Designing a minibinder against a copper amine oxidase-like N-terminal domain

The target, a copper amine oxidase-like N-terminal domain-containing protein from a bioreactor metagenome: MLKRKIIITIGATTMTAGTDTVTLDAPAYINADSYTMLPVRAIAESFGATVTWDAASKTVTVLSGQRIISMTIGSKTMYINGTPVAMNTAAAITSDRTFLPVRDLANALGISAINWTEASGTVTLN

The starting 66-residue binder: MSRTFSNRLTFESAETAAERFAILKRQARELNKNGYIRMTPSLNEEDGKFYIDIDYEEFDDDDDDR

In silico complex, binder last:
């Protein structure tokens, strides 16, 4: 997996991935349960992953090297390489894009460093 | 050249396994169109448990006329 620094701010229409500026179809947001929700495809593809969607079941599969990650809208369980992983809030769809809580998305992609800047509402992933 | 990866999902019921398998087959059809990725799901049963084996192969960008 590519190693990149992701900088993404709540409500912004772009994010930074390394030296790249990436346009977001839907911005990061804070949900009703106060979890920070990040756009799955934009983040995963910035690390070189392949993302596929199934509209009938509302299921996203992410292929990232040896990782195969699956998540279904409305479910609090995602799968990493066949192992169920519980999440405190469900995978969600907003503006036709899939979102996961920041911690769970980082876990799925093997990202170990998460930083939150309260003043600006900015997430940094390493 | 290509890189290959494998994984296995485990289910306790045939119904759940069949539903998930249908999803993966649809996703494979869409992915397999692009020439960068070939995903091949296979449904298997052993000892009353159900498995979906997922093999995928990523192709070099030299093979990637989209």

The site is a patch of target strands and adjoining loops. The binder's first helix lies against target Thr52, Asp54, Thr59 and Thr61, while its strands and a loop reach target Thr50, Leu63, Gly65, Gln66, Ile68 and Asn81. Every structure and binding outcome here is a computer prediction, not a measurement. Each variant carries replacements in the binder and is compared with the parent sequence, the best design up to that point.

1. Were the binder to take on Phe5Tyr + Tyr56Phe, the predicted result would be weaker binding. In the parent, Phe5 rests on target Gly65 and Gln66, while Tyr56 lies against target Leu63 and hydrogen-bonds to the Gly65 backbone. The variant cannot be placed reliably. Phenylalanine lacks the hydroxyl for that bond, a plausible cause, although the pair does not separate the two effects.

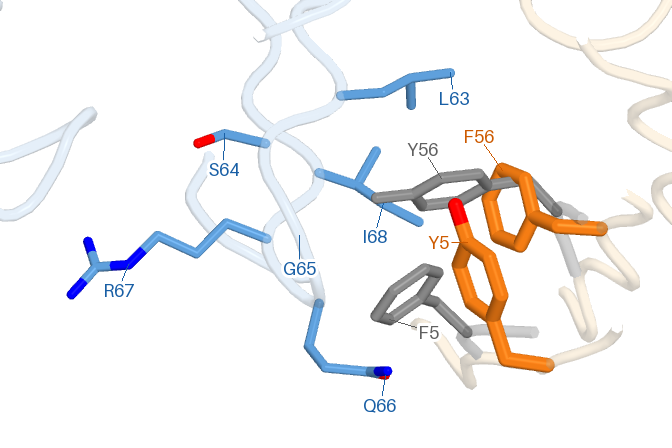
Phe5Tyr + Tyr56Phe near target Leu63, Gly65 and Gln66, with old side chains gray, new ones orange and target residues blue. Only one of the repeated predictions is pictured each time, with dashes for its possible hydrogen bonds; only those that persist from model to model count as bonds in the text.

2. The expected effect of Asn7Gln on affinity is strongly detrimental. Asn7, in a binder loop, touches target Ile68 and hydrogen-bonds to target Asn81. Glutamine offers the same amide one carbon farther out, yet no dependable complex emerges, suggesting little room for a longer side chain.

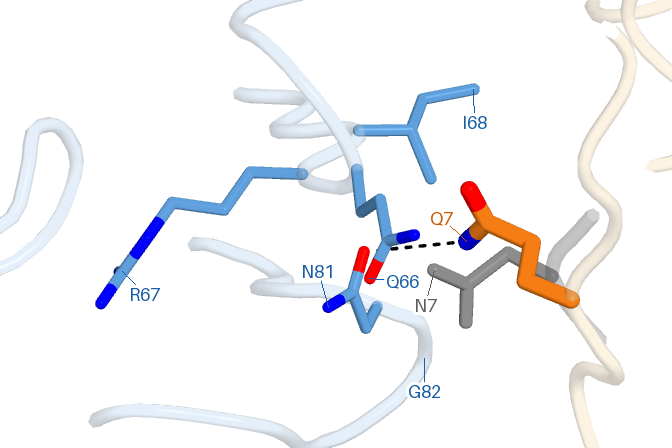
Asn7Gln near target Gln66, Ile68 and Asn81.

3. The Arg8Trp variant is predicted to associate less readily than the parent. Arg8, on the second strand, only grazes target Asn81, and the variant's position is uncertain. So faint a contact does not explain the loss.

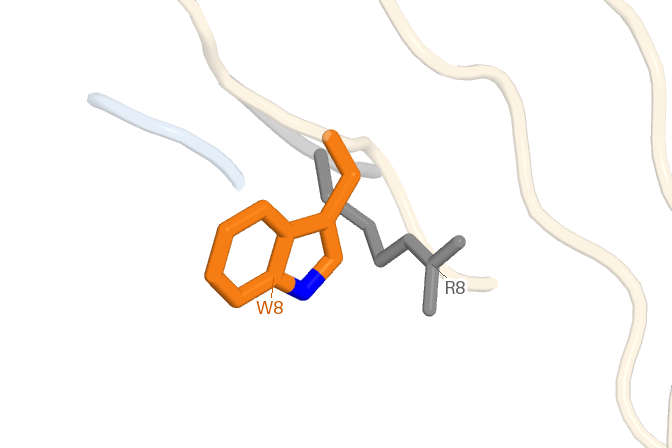
Arg8Trp laid onto the parent's pose, with no target residue close enough to draw.

4. When Thr10Ala is introduced, modelled binding improves, and this variant becomes the parent. Neither side chain keeps a steady hold on the target from this second-strand position, so the contacts leave the gain unexplained.

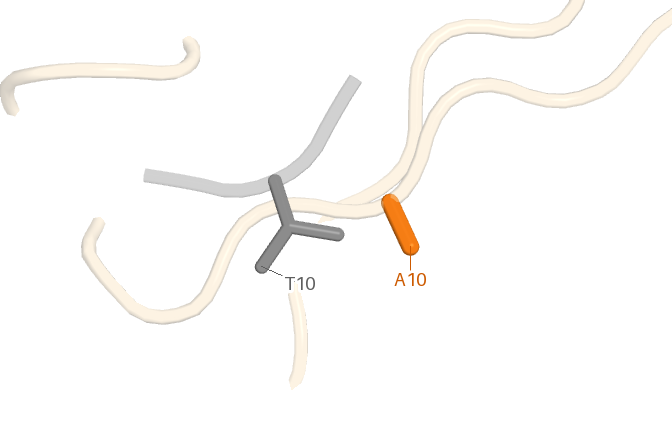
Thr10Ala, with no target residue close enough to draw.

5. Introducing Phe5Tyr alone is expected to leave binding about the same, and the parent stays. Either ring rests on target Gly65 and Gln66. The added hydroxyl seems harmless, which points to Tyr56Phe as the likelier problem in variant 1, though the parent has since changed.

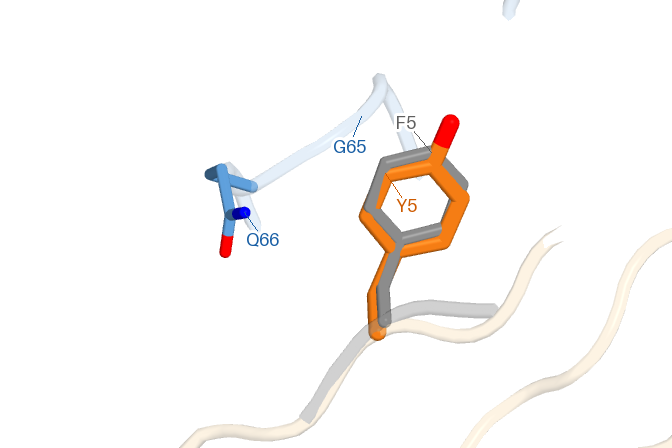
Phe5Tyr beside target Gly65 and Gln66.

6. Leu31Val greatly weakens predicted binding. Leu31 reaches from the first helix to target Thr50 and Thr52; with valine, no convincing pose forms. Valine is shorter and less suited to helices, so it may both fall short of the threonines and unsettle the helix.

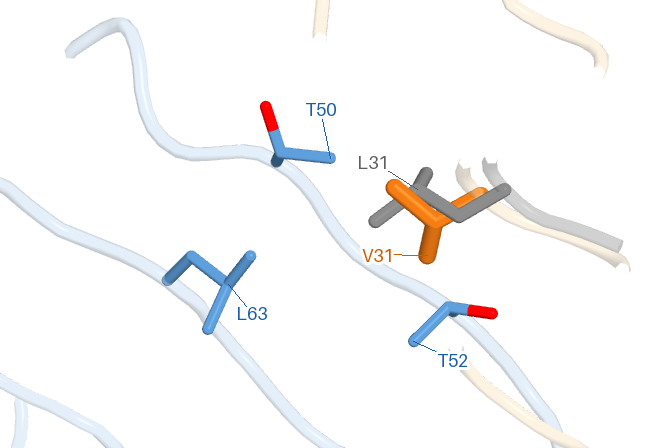
Leu31Val laid onto the parent's pose, near target Thr50, Thr52 and Leu63.

7. With Phe5Tyr + Glu58Val, the prediction is improved binding, and both are carried forward. Tyr5 keeps the ring's contacts with target Gly65 and Gln66. Glu58 brushes target Thr50, whereas Val58 has no steady partner. Since Phe5Tyr alone is neutral in this same parent, Glu58Val appears to make the difference, perhaps because valine suits the binder's fourth strand.

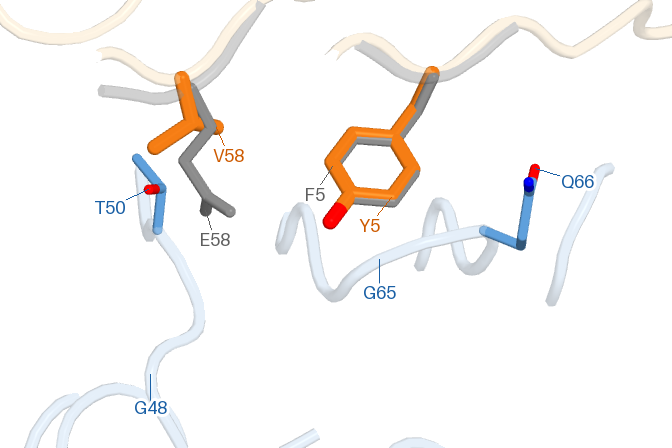
Phe5Tyr + Glu58Val with target Thr50, Gly65 and Gln66.

8. For Tyr5Met + Leu24Ala, the computed effect on affinity is severely detrimental, with no trustworthy pose. Methionine replaces the flat ring lying on target Gly65 and Gln66 with a flexible chain. Alanine trims a helix residue that only skims target Thr61 but might support the binder's fold. Either could be responsible.

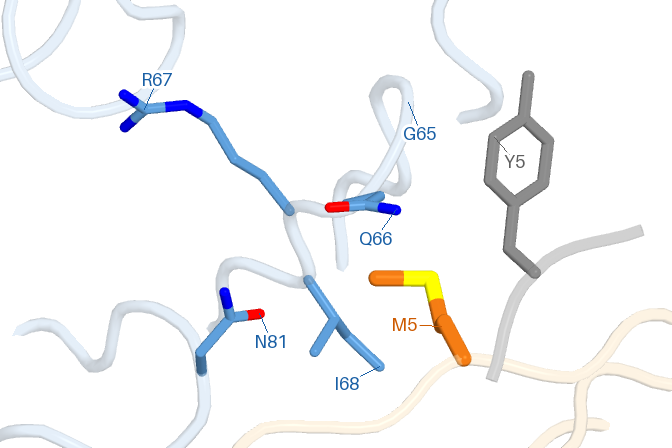
Tyr5Met near target Gly65, Gln66 and Ile68.

9. The Phe11Tyr + Arg20His variant is expected to associate more readily, and becomes the parent. Tyr11 settles on target Gly82, where Phe11 had no steady contact. His20 gives up arginine's hydrogen bond to target Ser70 and lies against target Tyr79, as binder Thr16 now does. Binder Leu9 gains target Ile68, and the Ala10 backbone bonds to that of target Asn81, while binder Asn7 loses Asn81 and Tyr5 loses target Gln66. The binder seems to shift its grip, but neither replacement can be credited alone.

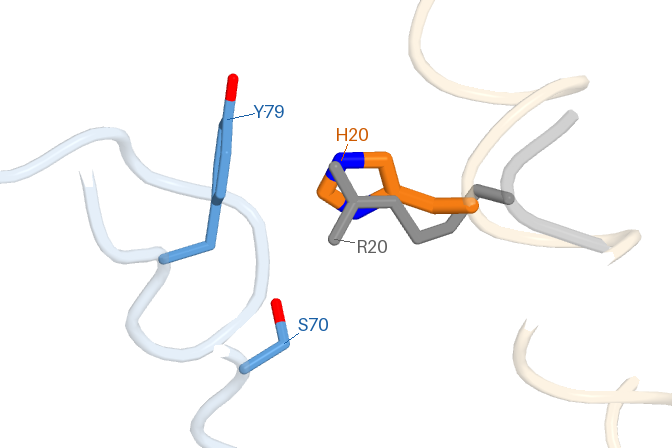
Arg20His beside target Ser70 and Tyr79.

10. When Ile54Val enters the parent, predicted binding improves, and the replacement is kept. Both side chains meet target Ile68 from the fourth strand. Valine preserves this hydrophobic pairing with one carbon fewer and may fit more comfortably, though the unchanged contact cannot show why.

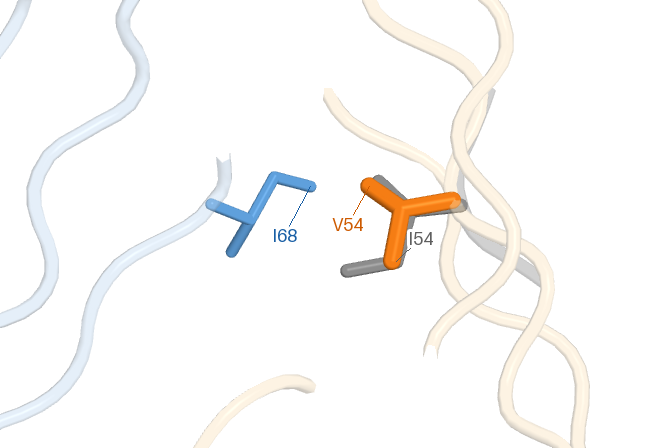
Ile54Val beside target Ile68.

11. Introducing Thr16Asp is predicted to lower binding sharply. Thr16, in the first helix, touches target Tyr79; aspartate does not. The backbone bond from binder Ala10 to target Asn81 also goes, as does binder Tyr11's contact with target Gly82, while binder Asn7 returns to Asn81 and Tyr5 to target Gln66. In this parent, aspartate seems to undo much of the grip gained in variant 9.

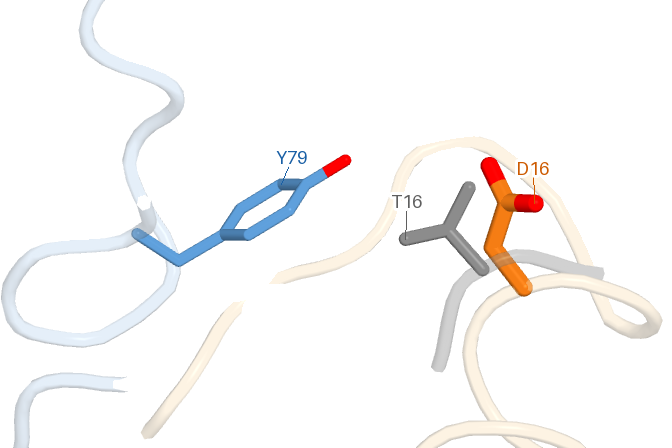
Thr16Asp near target Tyr79.

12. Gln27Tyr + Ile37Leu greatly weakens modelled binding, leaving no reliable complex. Gln27 lies across target Thr52, Trp53 and Asp54, hydrogen-bonding to target Thr61 and the Thr59 backbone. A bulky ring is unlikely to reproduce that amide's bonds. However, leucine also reshapes the third-strand residue touching target Thr50, so the cause is not isolated.

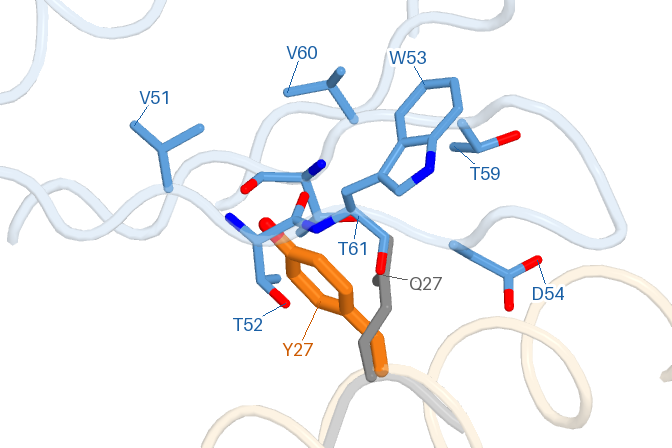
Gln27Tyr laid onto the parent's pose, near target Thr52, Asp54, Thr59 and Thr61.

13. Were the binder to adopt Glu12Gln + Leu24Ala, a large loss of binding would be expected. Loop residue 12 loses its charge and most of its contact with target Pro84. Ala24 no longer reaches target Thr61, and binder Gln27 loses target Trp53. Leu24Ala also appears in variant 8, making it suspect, but neither variant tests it alone.

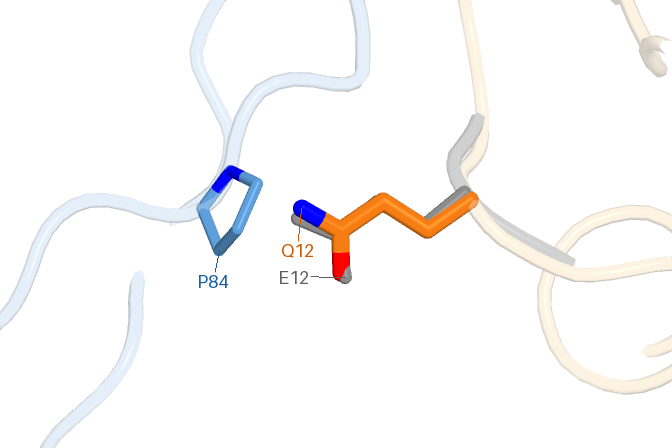
Glu12Gln near target Pro84.

14. The predicted effect of Asn7Pro on affinity is beneficial, giving a new parent. Proline loses asparagine's hydrogen bond to the target Gln66 backbone but still nestles against Gln66 and target Ile68. The binder's Ser6 backbone now bonds to Gln66 and Tyr5 touches it again, while binder Tyr56 stops packing on target Gly65. Unlike the longer glutamine, compact proline may hold this loop in a useful shape.

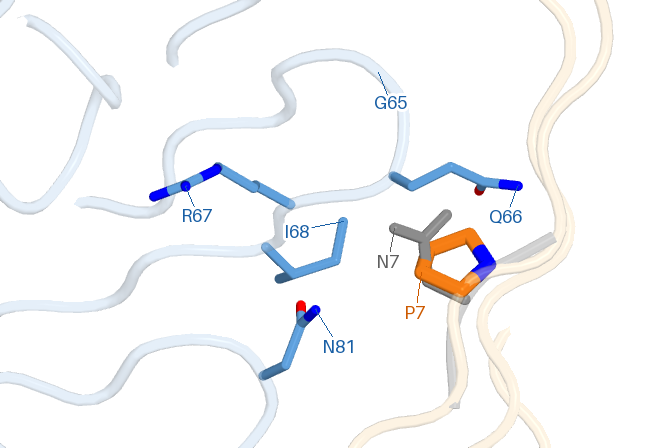
Asn7Pro beside target Gln66, Ile68 and Asn81.

15. The Ala10Asn + Met39Phe variant should, by prediction, associate about as readily as the parent, and is not kept. Residue 10 still bonds to target Asn81 backbone to backbone, which requires no particular side-chain group. Phenylalanine, like methionine, gives target Leu63 a hydrophobic partner on the third strand.

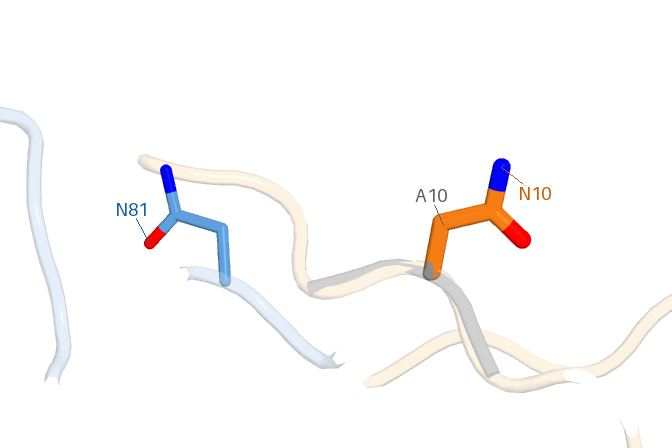
Ala10Asn beside target Asn81.

16. When Asp65Asn is introduced, computed binding is essentially unchanged, so the parent stands. This loop residue near the binder's end makes no lasting target contact with or without its charge.

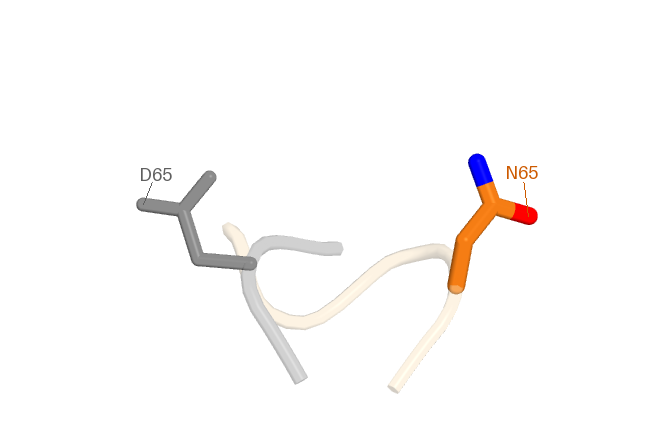
Asp65Asn with the parent laid onto the new pose and no target residue close enough to draw.

17. Introducing Thr16Asp + Lys25Glu is expected to leave binding intact, and neither is retained. Asp16 again loses target Tyr79, while helix residue 25 stays off the target with either charge. Unlike in variant 11, no other contacts are lost. Pro7 or Glu25 may compensate, so the cost of Asp16 appears to depend on its surroundings.

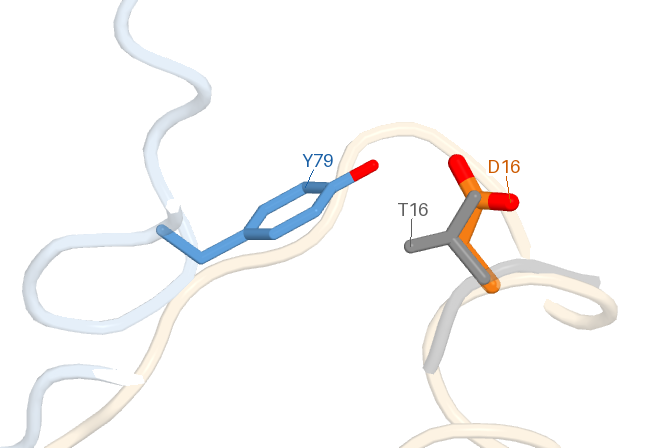
Thr16Asp near target Tyr79.

18. Tyr11Ile weakens predicted binding and is dropped. Isoleucine still touches target Gly82, but contacts shift elsewhere. Binder Leu9, His20 and Arg26 pick up target Gly82, Ser70 and Ala56, respectively. Meanwhile, binder Gln27 loses its bond to the target Thr59 backbone, Arg26 its packing on target Asp54, and Ile37 its contact with target Thr50. A flat ring against glycine may seat the binder better than a branched chain does.

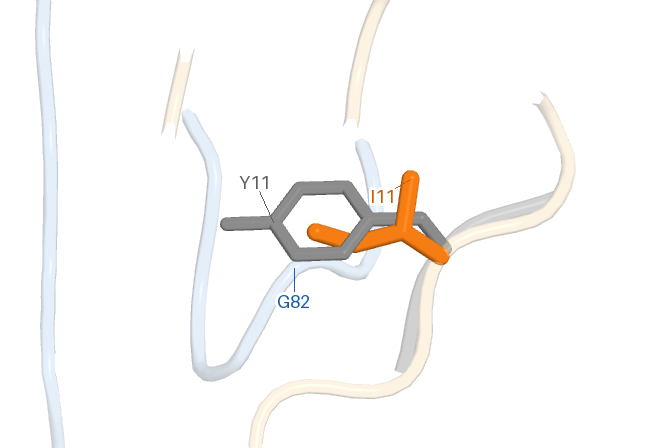
Tyr11Ile beside target Gly82.

The best design overall is variant 14, predicted to bind far better than the start, with a confidently modelled interface. It carries Phe5Tyr + Asn7Pro + Thr10Ala + Phe11Tyr + Arg20His + Ile54Val + Glu58Val.

Its sequence: MSRTYSPRLAYESAETAAEHFAILKRQARELNKNGYIRMTPSLNEEDGKFYIDVDYEVFDDDDDDR

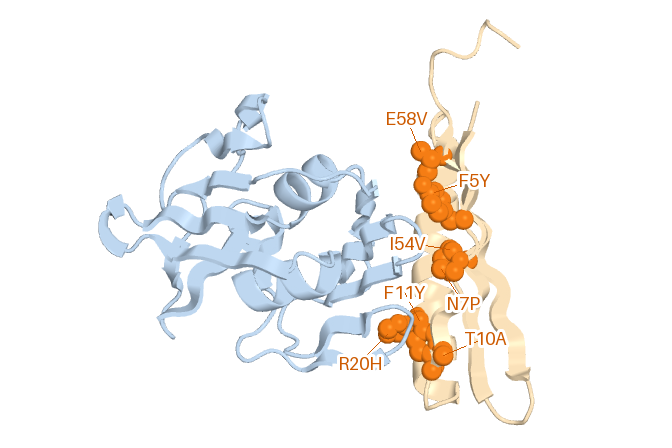
The final complex, with the target pale blue, the binder pale orange and side chains that differ from the start as orange spheres.

For this target, the predictions favor a binder helix with Gln27 hydrogen-bonding to target Thr59 and Thr61, Arg26 forming a salt bridge with target Asp54, and hydrophobic Ile23 and Leu31 covering target Thr59 and Thr52. Binder Thr16 and His20 meet target Tyr79. Along the binder's sheet and loop, they favor an aromatic ring at 5, proline at 7, tyrosine at 11, and a backbone at 10 placed to bond with target Asn81. Target Leu63 and Ile68 take hydrophobic partners: binder Met39, Leu9, Val54 and Tyr56, whose hydroxyl can also bond to target Gly65. Valine at 58 is favored without a steady contact.

The predictions disfavor glutamine at binder position 7, tryptophan at 8, isoleucine at 11 and valine at 31, and make aspartate at 16 a risk. Removing the Tyr56 hydroxyl, shortening Leu24 and replacing Gln27 also call for caution, though each is tested only alongside another replacement.